The target was the UPF0033 domain-containing protein from Aggregatibacter.

Target sequence: MEYQLDTREYRCPLPLLMTKNAVNTLAPNDVLTVWLATESDIEDFRLFCEAQQLFIDFEDQAQRILKIKKKCE

Starting antibody Fv, numbered sequentially along each chain: VH: QVQLVQSGAEVKKPGASVKVSCKASGYDKDSYVINWMRQAPGQGLEWMGWIIDLGDEITYADKFQGRVTFTLDTSISTAYMELSRLRSDDTAVYYCARMKFLLFQLVIYYWGQGTLVTVSS VL: DVVMTQSPLSLPVTLGQPASISCRSSQSLLLSNGYNLLHWYLQKPGQSPQLLIYLASNRASGVPDRFSGSGSGTDFTLKISRVEAEDVGVYYCMQNRFLPPTFGQGTKLEIK

Predicted starting complex, target first:
């Protein structure tokens, strides 16, 4: 399944907190598309994904979009 | 099912401080935001600010900036609100309230039972 | 700050009759994703507030289907199709699109 999370109208640290809560709903092969707020630091999201065994499948820095999925295994 | 239990009622003199605790019980896997509100007798609700368990980020409402302090002790699942330099118009019921993630949005959902703080000489 | 204006502030209702409460926001509460960050709470006598309706139109868990919410942008309505004795209390709308979150003044519903 694919889910969308638009955080562009939220201030730090709510975009990351909302992303953390949203990934709790993911099953294997689900994709979460996240629209990042202007002030969000993409590196914070990479560190979060690494710590939570999540994979960033796609990143568009110009449009500030991430696609996150759970790693297989 | 999260339950929020607050500390008991307090009577204070003007100029004193009060510290209200808010202990969470129950399980919710989501990261959380603890809001603090107050309600003066016969009045509506007023937001005082929030504390977030992700990095302990805090926002105080402008009206309370400089007089209120929020802290969080995650080891005992307890949030605290301390209000200093109390005056009579600080007499109110103080609430903690926790957000829940509903339809990918944050919504104030769980409320403590309230703590009456009376400021009188 | 976003001003939330409720009408009426006092609402006496006969048991079994419908009730309607209006809430108007000084700024739009509609996000670009289509959600309105407008919520309704009931504070029964001697109790803390409890969520009735979230995101303008969604009933919270355990809320009877006689409660419904509608509206978008700046104008919102809470309706009770048939008022029961347990519905007595003060109803608040609240927005959390903008900091600080703000509440309406409250509408006191009582049985006449």
């Amino acid at each position: 399944m694919e889910y969308q999370l638009d955080t562009r109208e939220y201030r730090c640290p709510l975009p990351l907190l909302m992303t953390k809560n949203a990934v709790n709903t993911l099953a294997p092969n689900d994709v979460l598309t996240v629209w990042l707020a202007t002030e969000s630091d993409i590196e914070d999201f990479r560190l979060f994904c690494e710590a939570q065994q999540l994979f960033i499948d796609f990143e568009d820095q110009a449009q500030r979009i991430l696609k996150i999925k759970k790693k297989c295994e | 099912q999260v339950q929020l239990v607050q500390s008991g009622a307090e009577v204070k003199k003007p100029g004193a401080s009060v510290k209200v605790s808010c202990k969470a019980s129950g399980y919710d896997k989501d990261s959380y935001v603890i809001n603090w509100m107050r309600q003066a007798p016969g009045q509506g609700l007023e937001w005082m600010g929030w504390i977030i368990d992700l990095g302990d980020e805090i926002t105080y409402a402008d009206k309370f900036q400089g007089r209120v302090t929020f802290t969080l002790d995650t080891s005992i699942s307890t949030a605290y609100m301390e209000l200093s330099r109390l005056r009579s118009d600080d007499t109110a019921v103080y609430y903690c309230a926790r957000m829940k993630f509903l339809l990918f949005q944050l919504v104030i959902y769980y409320w403590g039972q309230g703590t009456l703080v009376t400021v009188s000489s | 700050d976003v001003v939330m204006t409720q009408s009426p502030l006092s609402l006496p209702v006969t048991l079994g009759q419908p009730a309607s409460i209006s809430c108007r926001s000084s700024q739009s509460l509609l996000l670009s994703n289509g959600y309105n960050l407008l919520h309704w709470y009931l504070q029964k006598p001697g109790q803390s507030p409890q969520l009735l309706i979230y995101l303008a139109s969604n009933r919270a868990s355990g809320v009877p289907d006689r409660f419904s919410g509608s509206g978008s942008g700046t104008d919102f309505t809470l309706k009770i199709s048939r008022v029961e004795a347990e519905d007595v209390g003060v109803y608040y709308c609240m927005q959390n699109r903008f900091l600080p979150p703000t509440f309406g003044q409250g509408t006191k519903l009582e049985i006449k």

Nothing was measured in a laboratory; all structures and binding effects were computed predictions.

## Step 1: Heavy-chain 29 and 104, light-chain 37

Heavy-chain K29T and F104T were combined with light-chain L37M. K29 had rested against target N24 and F104 against target Y3 and L5, while L37 grazed target Y10. The variant scored far below the start and could not be placed reliably on the target. Small, polar threonine may have covered Y3 and L5 poorly, though no substitution was tested alone.

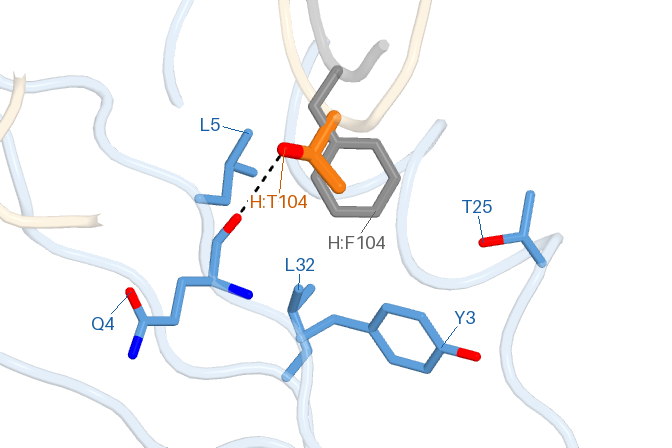
Heavy-chain F104T, with the old side chain gray, the new one orange, and target residues including Y3 and L5 blue. Dashes in these pictures mark polar contacts in a single prediction; the description keeps to bonds found in a majority of the models.

## Step 2: Heavy-chain 52 and 104

Heavy-chain I52V shortened a residue touching target P13, and F104S removed the ring lying against target Y3 and L5. The predicted effect was strongly negative. No dependable binding mode emerged, plausibly because both substitutions took away nonpolar surface.

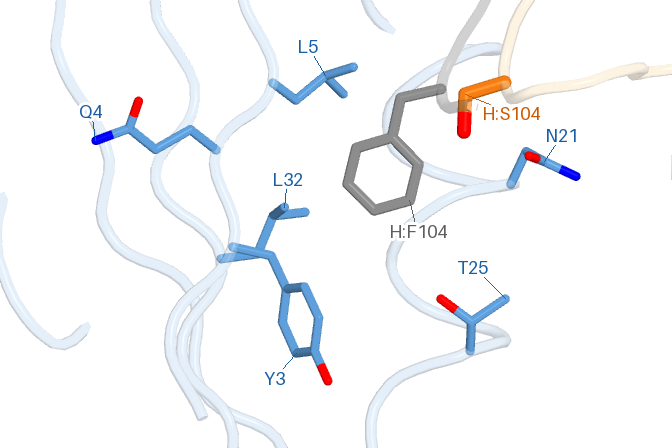
Heavy-chain F104S near target Y3, L5 and L32.

## Step 3: Heavy-chain 50, 53 and 106

The heavy chain received W50M, D53V and L106S. W50 had contacted target L14, D53 had skimmed target L17, and L106 had covered target L17 and M18. This design ranked far worse, and its position on the target was uncertain. Those hydrophobic helix residues probably needed the cover that tryptophan and leucine had supplied.

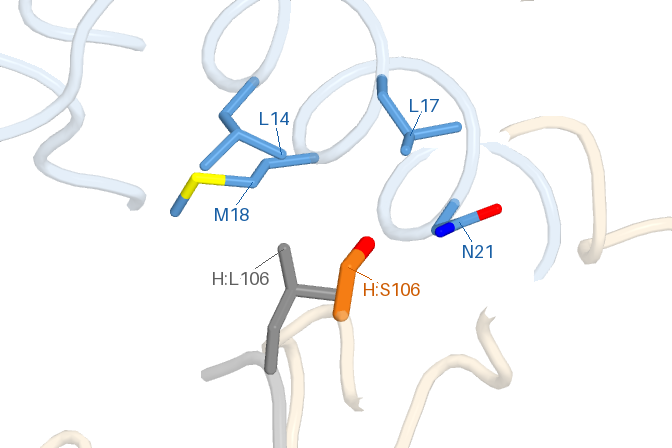
Heavy-chain L106S beside target L14, L17 and M18.

## Step 4: Heavy-chain 104, light-chain 31 and 97

Heavy-chain F104M, facing target Y3 and L5, accompanied light-chain L31Y and R97Y. L31 had touched target E9, with which R97 formed a salt bridge. The variant ranked about level with the start, which was retained.

M104 kept the old contacts and reached target A22 and L32, suggesting that a flexible hydrophobic chain could replace the ring. Light-chain Y31 hydrogen-bonded to the target D6 backbone, and Y97 lay against E9 without the salt bridge. Heavy-chain Y32 gained target L17 and N21, while heavy-chain S31 lost L17 and K20. Gains and losses may have cancelled.

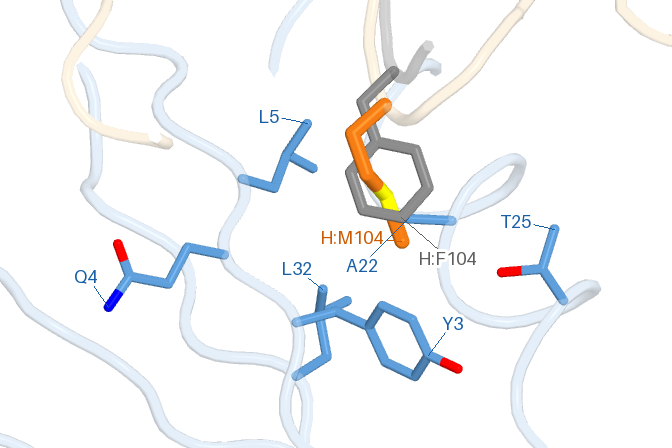
Heavy-chain F104M among target Y3, L5, A22 and L32.

## Step 5: Heavy-chain 101, light-chain 98

Heavy-chain F101L changed a residue set against target M18, N21 and A22; light-chain F98H changed one with no lasting target contact. The pair was predicted to bind far better and became the best design so far.

L101 kept the same partners, H98 made no lasting contact either, and heavy-chain I52 and L106 both gained target L14. The smaller leucine may have let the helix settle more snugly, although H98 could have contributed indirectly.

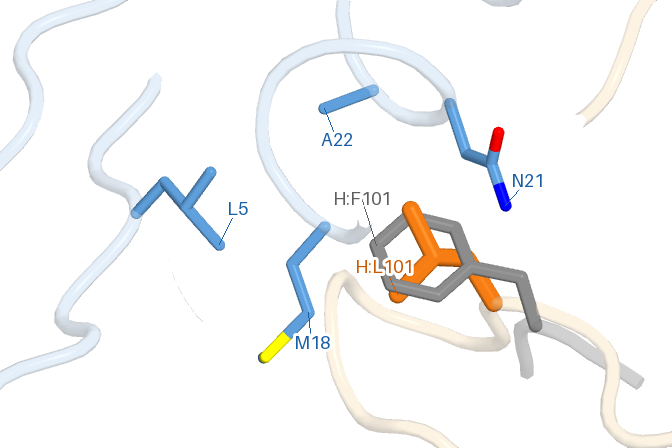
Heavy-chain F101L beside target M18, N21 and A22.

## Step 6: Heavy-chain 30 and 57, light-chain 32

Heavy-chain D30H and E57I were added along with light-chain S32R. D30 had touched target N21 and hydrogen-bonded to N24, E57 had met target P13, and S32 had hydrogen-bonded to target E9. The result scored far below the best design so far. With no trustworthy model of the complex, disrupted hydrogen bonding was only a possible cause.

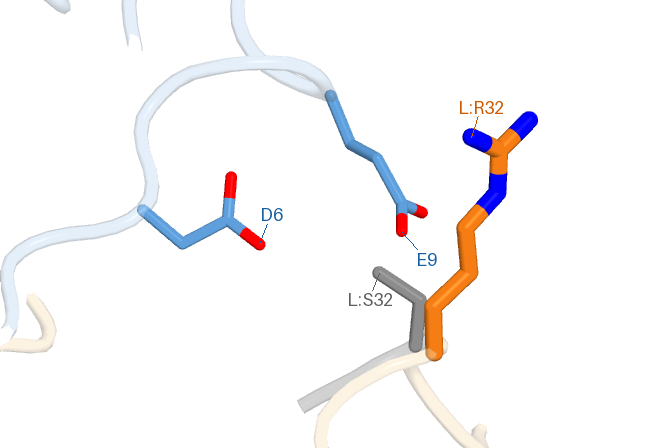
Light-chain S32R, overlaid on the earlier design's pose, near target D6 and E9.

## Step 7: Heavy-chain 104, light-chain 32

Heavy-chain F104M was paired with light-chain S32H. F104 by now touched target Y3, L5, A22 and L32, while S32 bonded to target E9. The predicted effect was neutral, and neither was kept. M104 lost L32, whereas H32 hydrogen-bonded to target D6, R8 and E9. Methionine again seemed tolerated, and the extra polar contacts brought no evident net benefit.

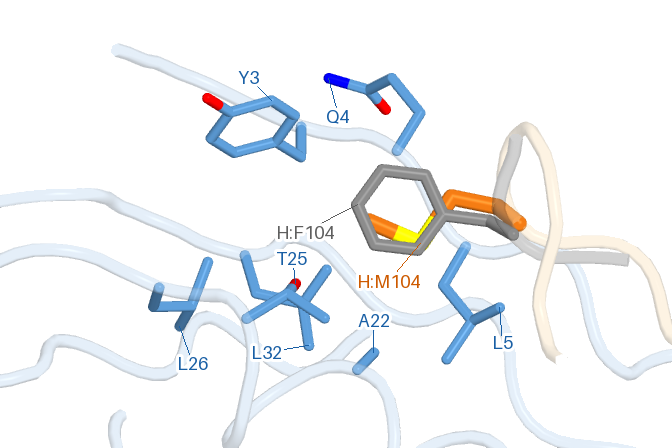
Heavy-chain F104M near target Y3, L5, A22 and L32.

## Step 8: Heavy-chain 31 and 104, light-chain 31

This step joined heavy-chain S31K and F104W with light-chain L31I. S31 had touched target L17 and hydrogen-bonded to K20 and N21, F104 had occupied the patch around target L5, and L31 had met target E9. Together they were expected to hurt greatly, and the complex was left unresolved. Lysine may have been repelled by K20, and tryptophan may have been too bulky.

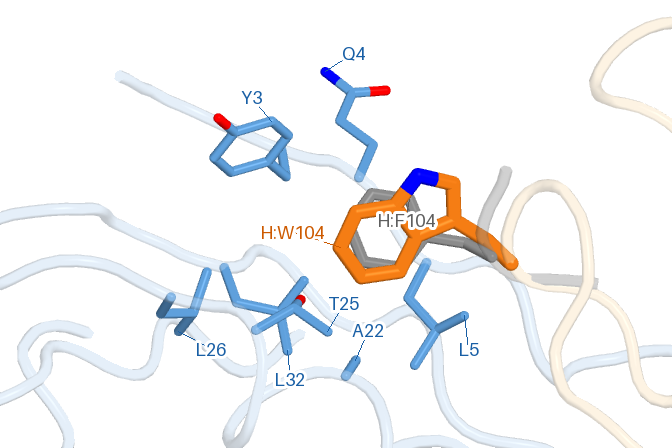
Heavy-chain F104W among target Y3, L5, A22 and L32.

## Step 9: Heavy-chain 30 and 31

Heavy-chain D30H and S31Y replaced neighbours that between them hydrogen-bonded to target K20, N21 and N24. The variant ranked far worse and found no convincing placement. The rings perhaps crowded a spot where short polar side chains had fitted against the helix.

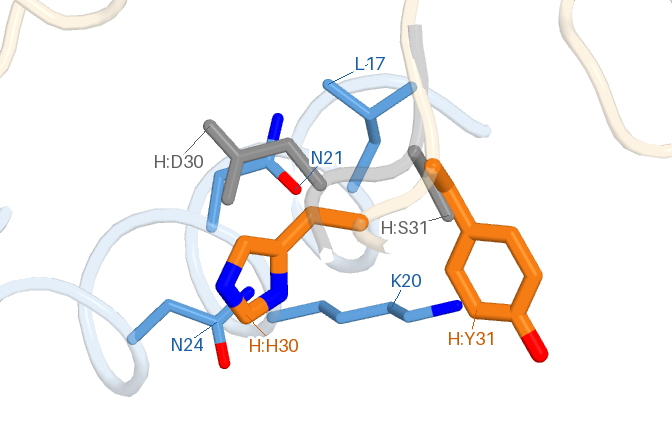
Heavy-chain D30H and S31Y, overlaid on the earlier design's pose, beside target K20, N21 and N24.

## Step 10: Heavy-chain 54 and 104

Heavy-chain L54M altered a contact with target L16 and L17, and F104P altered the one with target Y3, L5, A22 and L32. Predicted binding was far worse, with no reliable geometry to inspect. Proline may have distorted CDR-H3 and uncovered the hydrophobic patch, but a cost from L54M could not be excluded.

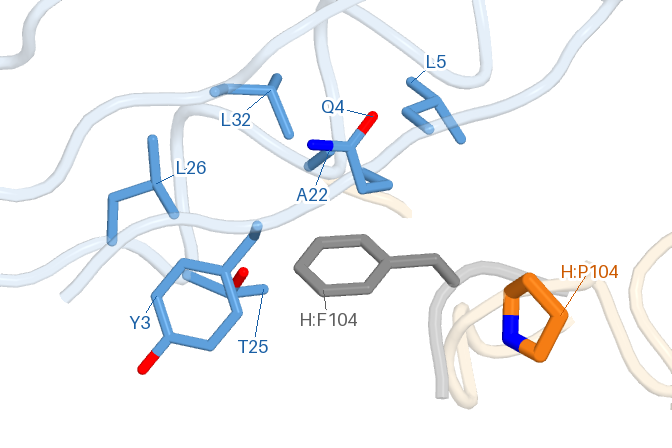
Heavy-chain F104P, overlaid on the earlier design's pose, near target Y3, L5 and A22.

## Step 11: Heavy-chain 30 and 31, light-chain 31

Heavy-chain D30S and S31D changed the residues bonding to target K20, N21 and N24, while light-chain L31Y changed one touching target E9. The combination scored far below the best design so far.

S30 kept N21 but lost the N24 bond, and D31 held no stable contact. Heavy-chain V33, L54 and L106 lost target L17, L16 and L14, respectively. Light-chain Y31 bonded to the target backbone at D6 and E9, but the looser hold on the helix apparently mattered more.

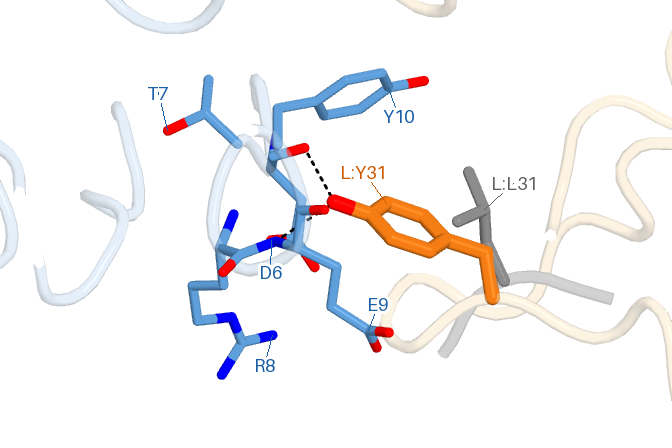
Light-chain L31Y beside target D6, E9 and Y10.

## Step 12: Light-chain 29, 33 and 101

The light chain received L29V, N33S and P101L. N33 had brushed target D6, and the others had no persistent target contact. This variant ranked better, so all three were carried forward.

S33 sat against D6, and light-chain L31 gained target Y10, while V29 and L101 still lacked stable contacts. A small adjustment of CDR-L1 may have improved the fit, though the credit could not be assigned to one substitution.

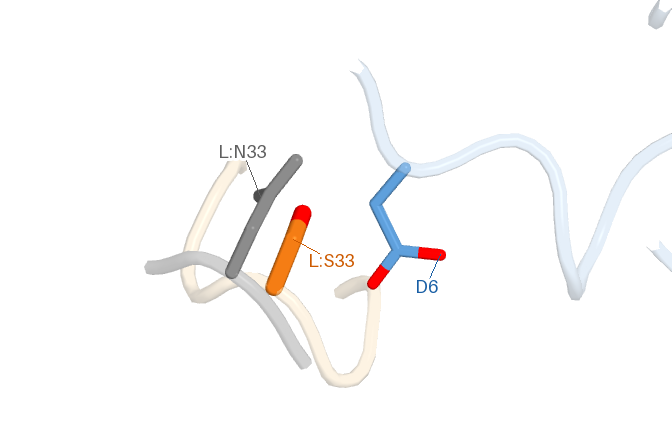
Light-chain N33S next to target D6.

## Step 13: Heavy-chain 32 and 101, light-chain 99

Heavy-chain Y32Q and L101E came with light-chain L99K. L101 had covered target M18, N21 and A22, whereas Y32 and L99 had only grazed target L17 and R11, respectively. The predicted effect was large and negative. E101 retained only M18, and neither Q32 nor K99 held a contact. A charged carboxylate probably suited the largely nonpolar site poorly.

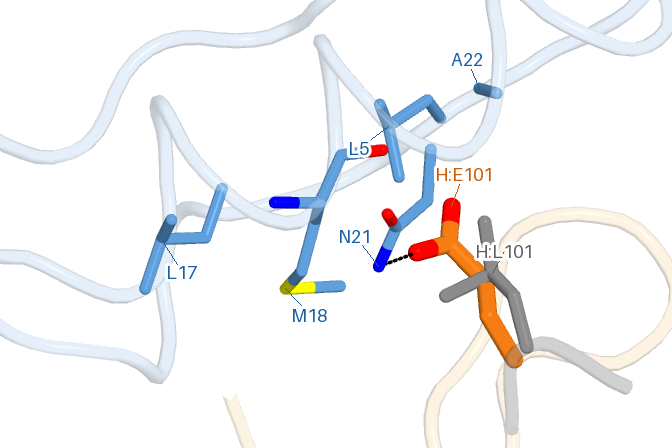
Heavy-chain L101E near target M18, N21 and A22.

## Step 14: Heavy-chain 31, light-chain 32

Heavy-chain S31A replaced the serine contacting target L17, K20 and N21, and light-chain S32N replaced the one bonded to target E9. The ranking hardly moved, and neither was adopted. A31 lost the K20 hydrogen bond but kept L17 and the backbone bond with N21; N32 kept the backbone bond with E9. Both hydroxyls therefore seemed dispensable.

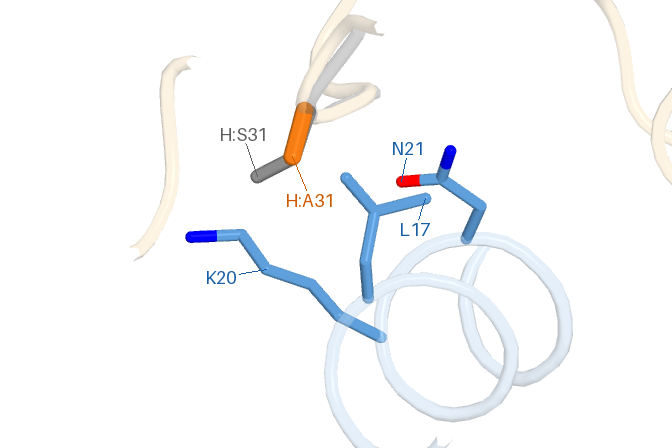
Heavy-chain S31A beside target L17, K20 and N21.

## Step 15: Heavy-chain 30 and 101

Heavy-chain D30P changed the partner of target N21 and N24, and heavy-chain L101R that of target M18, N21 and A22. The pair was expected to hurt badly and gave no credible bound arrangement. Proline could not supply aspartate's side-chain hydrogen bond, and arginine may have brought too much bulk and charge near M18.

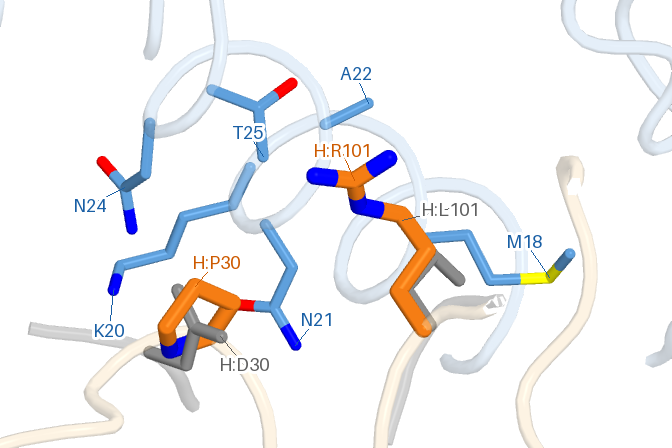
Heavy-chain D30P and L101R, overlaid on the earlier design's pose, near target M18, N21 and N24.

## Step 16: Heavy-chain 30 and 101 again

Heavy-chain D30S and L101H replaced the same residues, which between them had contacted target M18, N21, A22 and N24. The variant was predicted to bind far worse.

S30 lost N24 and only skimmed N21, while H101 hydrogen-bonded to N21 but lost A22. Heavy-chain Y32 gained helix contacts, yet heavy-chain S31 and V33 both lost target L17. The helix had probably shifted into a less favourable fit.

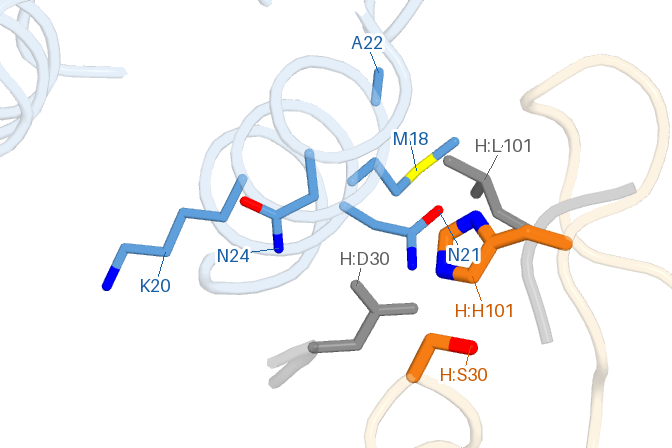
Heavy-chain D30S and L101H beside target M18, N21, A22 and N24.

## What the predictions favoured

The design from step 12 was best overall, carrying heavy-chain F101L and light-chain L29V, N33S, F98H and P101L. It ranked far better than the start, and its interface was predicted with moderate confidence.

Final sequence: VH: QVQLVQSGAEVKKPGASVKVSCKASGYDKDSYVINWMRQAPGQGLEWMGWIIDLGDEITYADKFQGRVTFTLDTSISTAYMELSRLRSDDTAVYYCARMKLLLFQLVIYYWGQGTLVTVSS VL: DVVMTQSPLSLPVTLGQPASISCRSSQSVLLSSGYNLLHWYLQKPGQSPQLLIYLASNRASGVPDRFSGSGSGTDFTLKISRVEAEDVGVYYCMQNRHLPLTFGQGTKLEIK

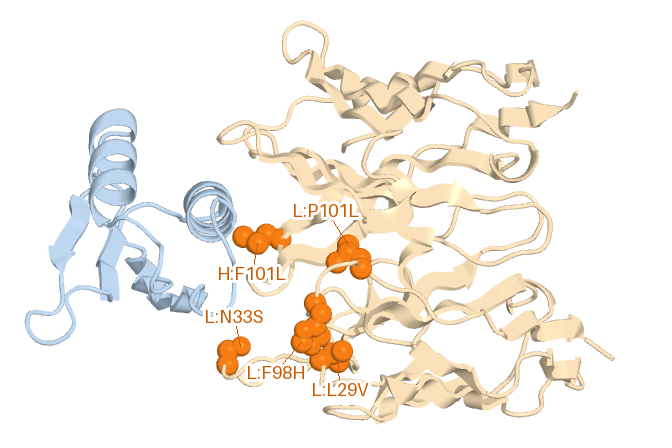
The final complex, with the target pale blue, the binder pale orange, and side chains differing from the start as orange spheres.

The predictions favoured hydrophobic cover for target P13, L14, L16, L17 and M18, supplied by heavy-chain V33, W50, I52, L54, L101 and L106. At heavy-chain 101, the leading designs had leucine, while those with glutamate, arginine or histidine fared poorly. Heavy-chain 104, facing target Y3 and A22, accommodated phenylalanine or methionine; variants with serine, threonine, proline or tryptophan ranked far worse.

Along the helix's polar residues, the preference was for aspartate at heavy-chain 30, bonded to target N24, and a small serine or alanine at 31. The light chain met target D6, E9 and Y10 through L31, S32, S33 and the R97 salt bridge, and appeared more tolerant of alternatives at 31, 32 and 97.

Because substitutions always came in groups, these preferences remained inferences. Together they argued against bulk or charge at heavy-chain 31, polar side chains on the hydrophobic patches, and new hydrogen bonds gained at the expense of the fit against the helix.